The starting design is an 83-residue minibinder that rests mainly its first two helices against an MxaD family protein from Actinomycetes.

Target: MTIVQLSKTTTLTAKADEVWSFVSDFGGYASWQPHIDAVEMQADGSRKVDFSRGDSVFDRIAAQDDAARSLTYELVPGQPGPMQHLAATFTVREAGDGSEVEYAIEADVPEEMQDGARVGIGADIDGALDGLNSKFGG

Starting design: GKKRFSLEELIGEFFGSAFIASFFQVEEFKGDELTLYITEKLARNLREDLKDEVDVEVLDYYIDEFDKKKYYKVKITRKEEAQ

Here is the predicted structure of the unmutated complex.
Amino acid sequence: MTIVQLSKTTTLTAKADEVWSFVSDFGGYASWQPHIDAVEMQADGSRKVDFSRGDSVFDRIAAQDDAARSLTYELVPGQPGPMQHLAATFTVREAGDGSEVEYAIEADVPEEMQDGARVGIGADIDGALDGLNSKFGG
Amino acid sequence: GKKRFSLEELIGEFFGSAFIASFFQVEEFKGDELTLYITEKLARNLREDLKDEVDVEVLDYYIDEFDKKKYYKVKITRKEEAQ
């Protein structure tokens, strides 16, 4: 197992609180992330995520700090596969009259898969940030 | 010039981080051959969407008692470029 970490940022013309309200809507990700077909919130606050090219996963909020405009979510343990950990963090900051969003993903993957994982995680980050730019302007 | 993606990179790009999160047990992963464990839905998606790039062979399966989904052990190999 090895750690793959990747993060990217984008700037948006919308204000940080507006962007944060949108990104922190944990049940709303299908409206803007191109790899997500549907999200179903579960009774315990976790979500079932249906991917357009994959099967479903369950994830949950690991940490949310509204004052810092930071949300970290992670895979619910016990799902199929050898993955021990995947966590993603959105952070929204003020930047001039607009905002800056950082999207970071960290995953424990088999070493023989780290090149594929880096490409795949990068594609997801790019798609999500492109979705924000389409919504809020960059 | 740009390098052609390896099989691993092609599969990673196709599935994004969902691939890593939801479905793999990697048995063999080198060169133009990859053996891993994925759902029936993923095996169909690979066959349909990458039909010109890869062959997907089902080696084994089981049905998970809790979610009732069928999980395949597959061998994925890169097709040769057309002559």

The binder's first helix lies along target residues M113 to V119 and also reaches target R53. Its second helix meets a largely hydrophobic patch of the target formed by F51, M83, V109, A117 and I121. All structures and binding outcomes here are computed, not measured. Each trial alters the parent sequence, meaning the best design so far.

Q: Binder V26 rests on target M113, and T39 grazes target D55. Is V26R+T39Y tolerated without loss of predicted affinity?

A: Yes, predicted affinity is about the same, and the parent sequence stays. Both larger side chains keep much the same neighbours, apparently adding little.

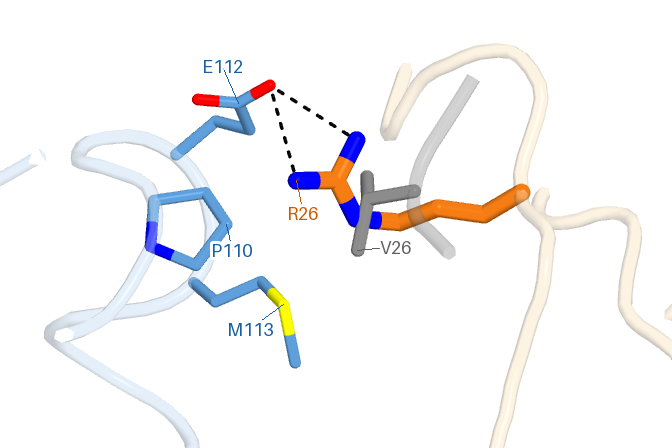
V26R near target P110, E112 and M113, with the old side chain gray, the new one orange and target residues blue. Dashes in these pictures mark polar contacts in a single prediction; a bond that most other predictions lack is treated as absent in the text.

Q: Binder E8 hydrogen-bonds to the target backbone at Q114 to G116, and S17 to target D124. Binder G16 skims target G120, while V26 meets target M113. Does E8A+G16A+S17Y+V26R make the modelled association less stable?

A: Yes, far less stable, and no reliable pose emerges. Lost hydrogen bonds or crowding by tyrosine could be responsible.

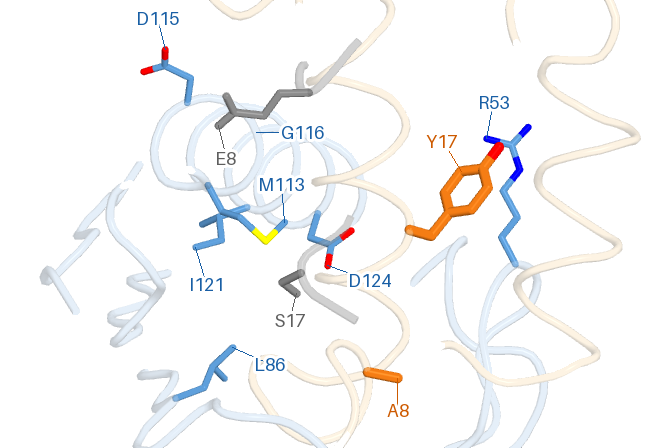
E8A and S17Y, laid onto the parent pose, near target D115, G116, I121 and D124.

Q: Binder S17 touches target I121 and D124, while loop residue D67 has no steady partner. Does S17I+D67F improve predicted binding?

A: Yes, and both changes enter the parent sequence. I17 nestles among target F51, L86 and I121, keeping its backbone hydrogen bond to target D124, and F67 reaches target P80. Covering more nonpolar surface probably helps, though the credit cannot be divided.

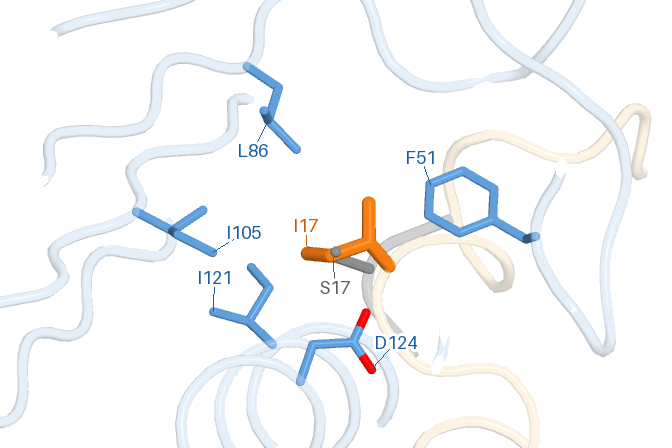
S17I among target F51, L86, I105, I121 and D124.

Q: Binder E13 lies against target V119, T39 hydrogen-bonds to target D55, and Y71 makes no lasting contact. Is E13A+T39S+Y71K tolerated?

A: No, predicted affinity falls. S39 still bonds to target D55 and K71 adds a salt bridge there, but A13 only brushes the target, and binder I17 loses target L86 and I121. The lost packing seems to outweigh the polar gain.

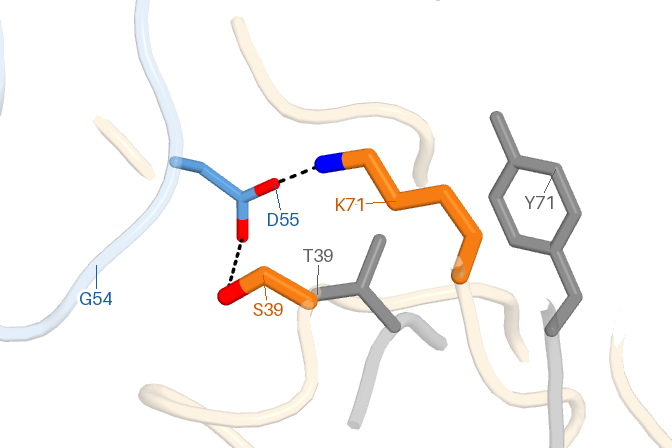
T39S and Y71K beside target G54 and D55.

Q: Binder F15 and N45 contact target R53, I17 sits in the hydrophobic patch, and F19 covers target M113. Does F15Q+I17W+F19Q+N45W destabilize the modelled complex?

A: Yes, severely, leaving the binder's placement uncertain. Tryptophan may be too large at position 17, and the glutamines give up aromatic surface.

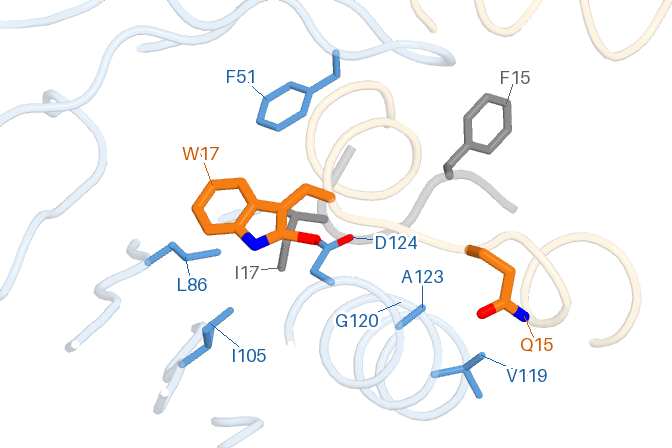
I17W and F15Q with target F51, L86, I105, V119 and D124.

Q: Binder E9 touches target D115 and V119, I17 occupies the patch, A21 skims target V57 and M83, and F29 grazes target E112. Is E9D+I17G+A21T+F29I an improvement?

A: No, a large regression is predicted. D9 bonds to the target G116 backbone, T21 reaches target F51, and I29 leans on target E112. G17, however, retains only its backbone hydrogen bond. Glycine probably leaves a gap and may loosen the helix.

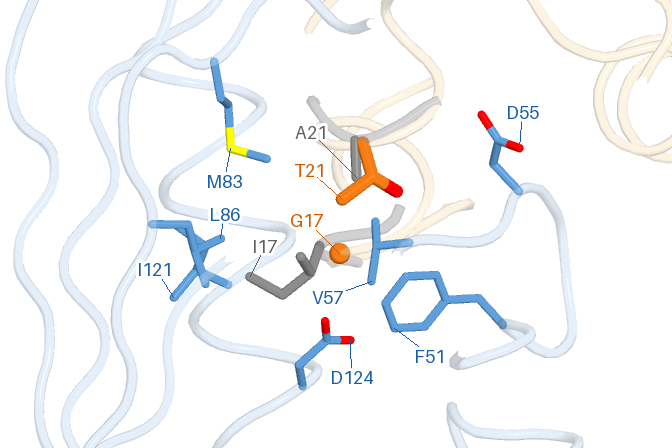
I17G and A21T amid target F51, V57, M83, L86 and I121.

Q: Binder F5 rests on target V119, and A21 lies just within reach of target V57 and M83. Is F5M+A21N tolerated?

A: Yes, with predicted affinity essentially unchanged, so the parent sequence stays. M5 lets go of the target, while N21 touches target V57 and bonds to the target S56 backbone. Loss and gain may cancel.

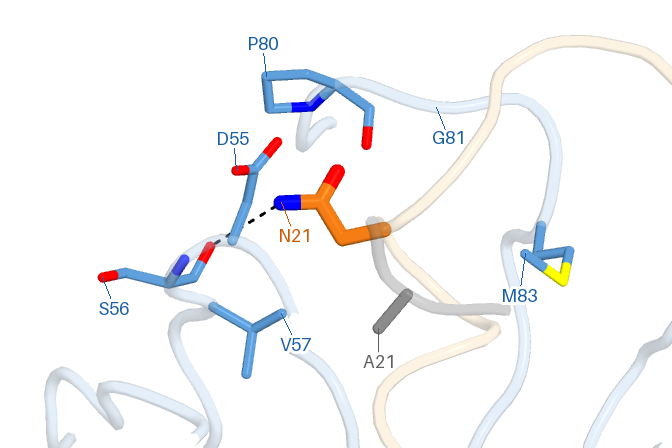
A21N near target S56, V57 and M83.

Q: Binder F14 lies against target R53, and A18 against target F51 and G54. Does F14D+A18E make the association less stable?

A: Yes, much less so in the prediction, which yields no dependable pose. Aspartate might pair with arginine, but it removes a ring, and burying glutamate beside target F51 is probably costly.

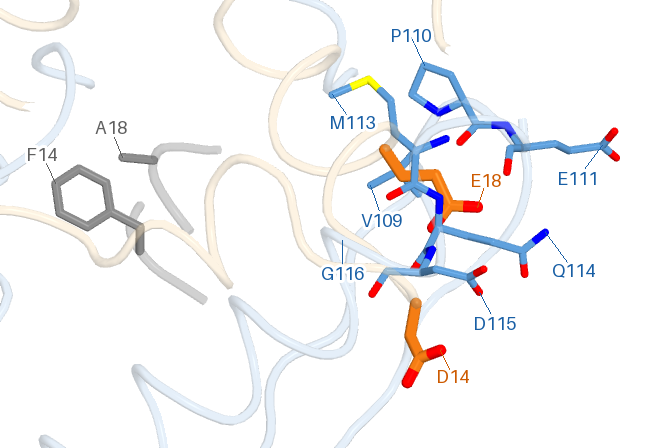
A18E and F14D, laid onto the parent pose, with target V109, M113 and D115.

Q: Binder E9 sits near the like-charged target D115, and both it and E13 touch target V119. Does E9D+E13R improve predicted binding?

A: No, it is a regression. Both new residues hydrogen-bond to the target G116 backbone, but binder E8 loses its hold on target D115, which may matter more.

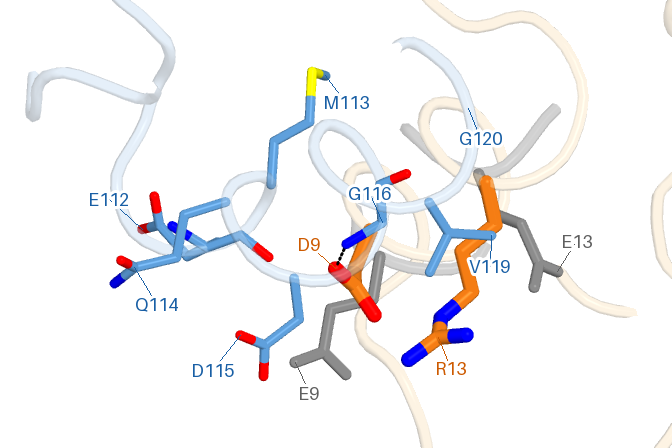
E13R and E9D near target D115, G116 and V119, with the old binder laid onto the new pose.

Q: Binder F14 contacts target R53, I17 sits in the patch, F23 brushes target G81, and R78 has no steady contact. Is F14Y+I17K+F23R+R78Q tolerated?

A: No, predicted affinity drops. Y14 stays on target R53 without the former backbone hydrogen bond, R23 reaches target P80, and Q78 remains unengaged. K17 gives up target L86 and I121, suggesting that a charge suits this spot poorly despite the acidic target D124 nearby.

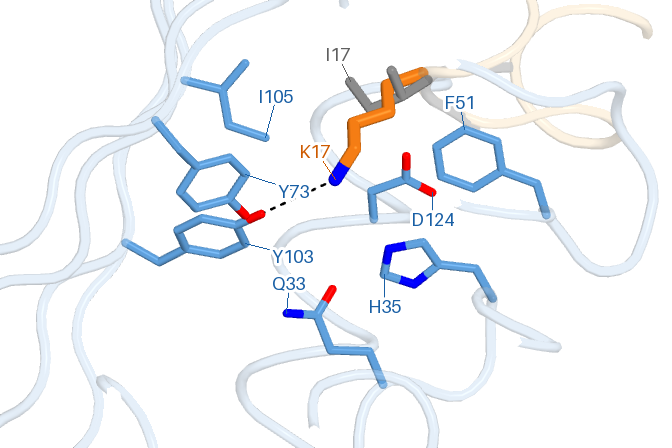
I17K among target H35, F51, I105 and D124.

Q: In the loop after the binder's second helix, S22 bonds to the target D55 backbone, while F23 and F24 graze target G81 and P82. Does S22L+F23R+F24Y destabilize the association?

A: No, it is predicted to become more stable, and this becomes the parent sequence. L22 forfeits the hydrogen bond, but R23 settles on target P82, and Y24 and F29 on target M113. A closer fit along the loop is a plausible reason.

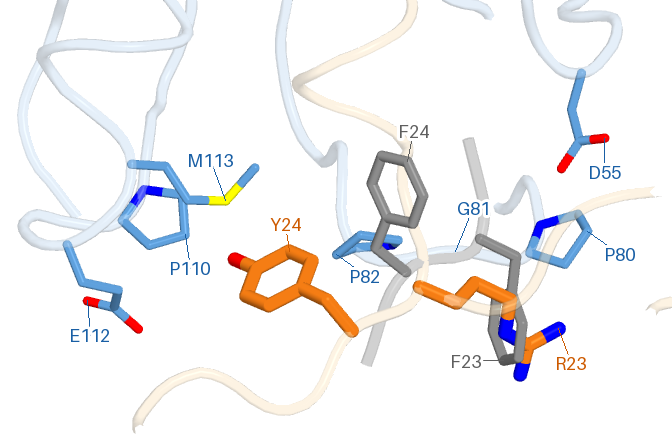
F23R and F24Y beside target P80, P82, E112 and M113.

Q: Binder E8 grips the target backbone at Q114 to G116, G12 skims target G116 and G120, and D49 pairs with target R53. Is E8K+G12L+D49E an improvement?

A: No, predicted binding is far worse. E49 keeps the salt bridge, but K8 turns to target E112, L12 presses against target G116 and A117, and the pose shifts. The first helix has probably lost an anchor and been wedged aside.

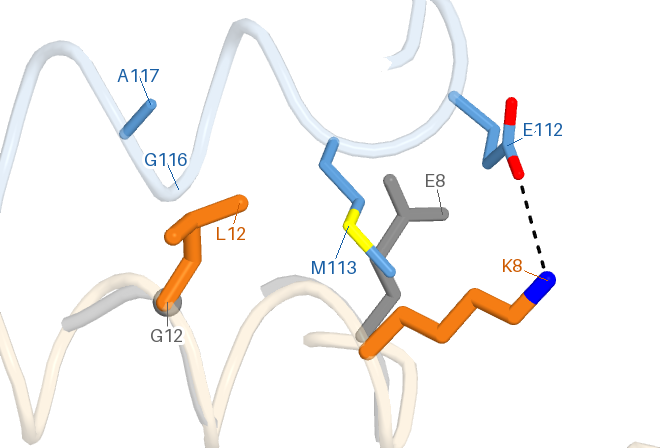
E8K and G12L near target E112, M113, G116 and A117, with the old binder laid onto the new pose.

Q: Binder G12 lies near target G116, I17 now contacts target H35, I105, I121 and D124, and K69 brushes target S56. Is G12A+I17S+K69E tolerated?

A: No, predicted affinity falls sharply and the binder moves. A12 meets target G116, S17 rests on target F51 alone, and E69 finds no partner. Lost packing at position 17 and crowding at 12 may both contribute.

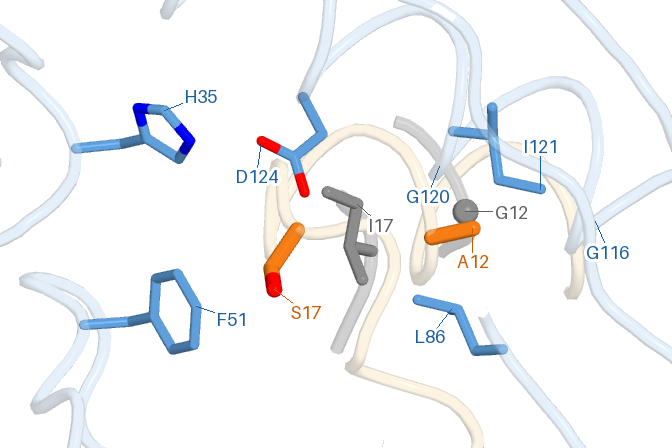
I17S and G12A with target H35, F51, G116, I121 and D124.

Q: Binder F5 touches target V119, S6 has no regular partner, A21 meets target M83, and L42 lies on target R53 and G54. Does F5M+S6T+A21M+L42A make the association less stable?

A: No, modelled stability rises, and all these changes carry forward. M5 and A42 make only light contact and T6 none that lasts, but M21 spans target V57, L75 and M83. Its flexible, nonpolar chain is the likeliest contributor, although binder K41 also gains a salt bridge with target D37.

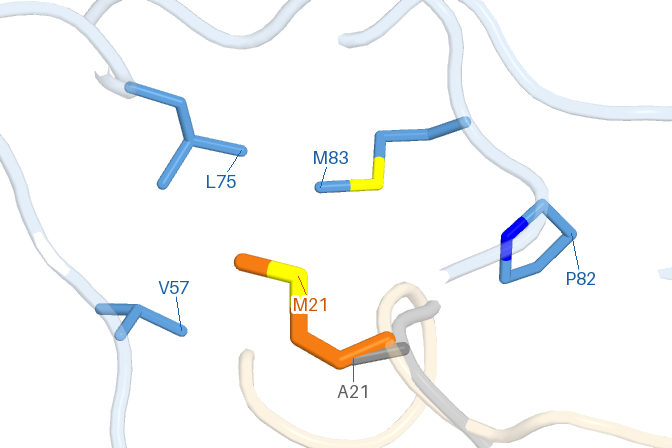
A21M among target V57, L75, P82 and M83.

Q: Binder E8 bonds to the target backbone at D115 and G116, and binder G16 grazes target D124. F19 covers target M113 and A117, and F66 target F58, Q79 and P80. Does E8P+G16A+F19W+F66R improve predicted binding?

A: No, it is a large regression. P8 loses the hydrogen bonds, W19 leaves target A117, and R66 trades its packing for a bond to the target G78 backbone. A16 presses on target D124, perhaps explaining why binder I17 no longer bonds there.

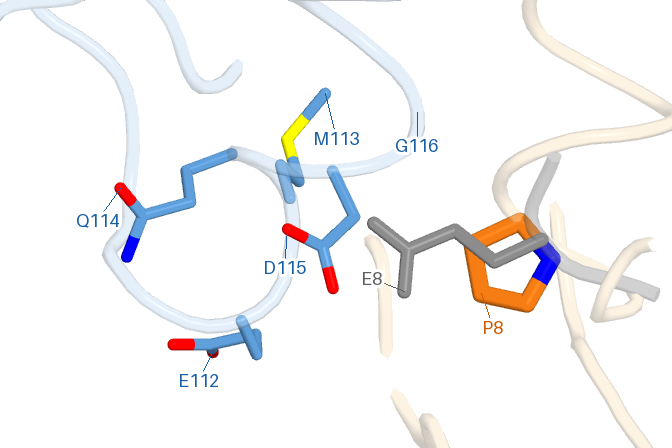
E8P beside target E112 through G116.

Q: Binder G16 skims target G120, I17 contacts target I105 and I121, and M21 spans target V57, L75 and M83. Is G16A+I17S+M21A tolerated?

A: No, predicted affinity declines. A16 touches target H35 and A123, S17 bonds to target D124, and A21 lies by target D55. These contacts seem a poor substitute for filling the hydrophobic patch.

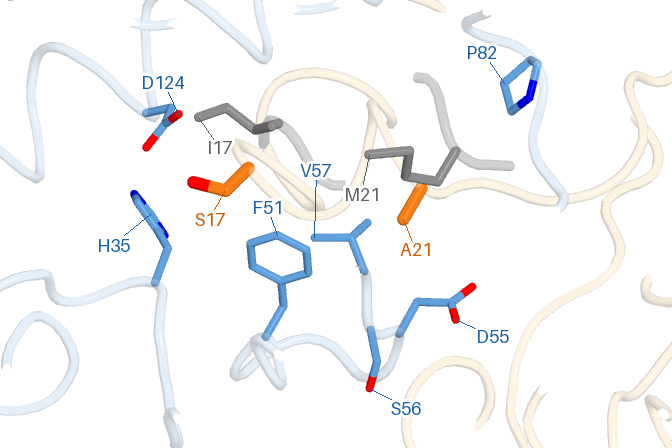
I17S and M21A with target F51, D55, V57 and D124.

The best design overall comes from the fourteenth trial. It carries F5M+S6T+S17I+A21M+S22L+F23R+F24Y+L42A+D67F and is predicted to bind far better than the start, with a confidently modelled interface.

Final design: GKKRMTLEELIGEFFGIAFIMLRYQVEEFKGDELTLYITEKAARNLREDLKDEVDVEVLDYYIDEFFKKKYYKVKITRKEEAQ

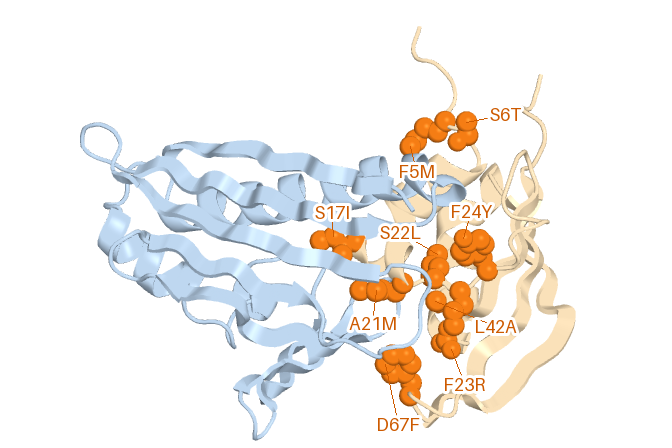
The final complex, with the target pale blue, the binder pale orange and side chains that differ from the start as orange spheres.

Because changes always come in groups, preferences at single positions remain inferences. The predictions favor a nonpolar second helix on the binder: isoleucine at 17 against target I105 and I121, methionine at 21 against target V57, L75 and M83, and A18, F19 and I20 between them. Around this core they favor aromatic rings, with binder Y24 and F29 on target M113, F66 and F67 on target P80, and F14 and F15 on target R53. Binder E8 appears worth keeping for its hydrogen bonds to the target backbone, despite the nearby negative charge, as does E13 on target V119.

The predictions disfavor variants that enlarge binder G12 or G16, put a tiny, charged or bulky aromatic residue at 17, or bring an acid to 18. New salt bridges at the rim do not appear to compensate for disturbing the core or the first helix's anchor.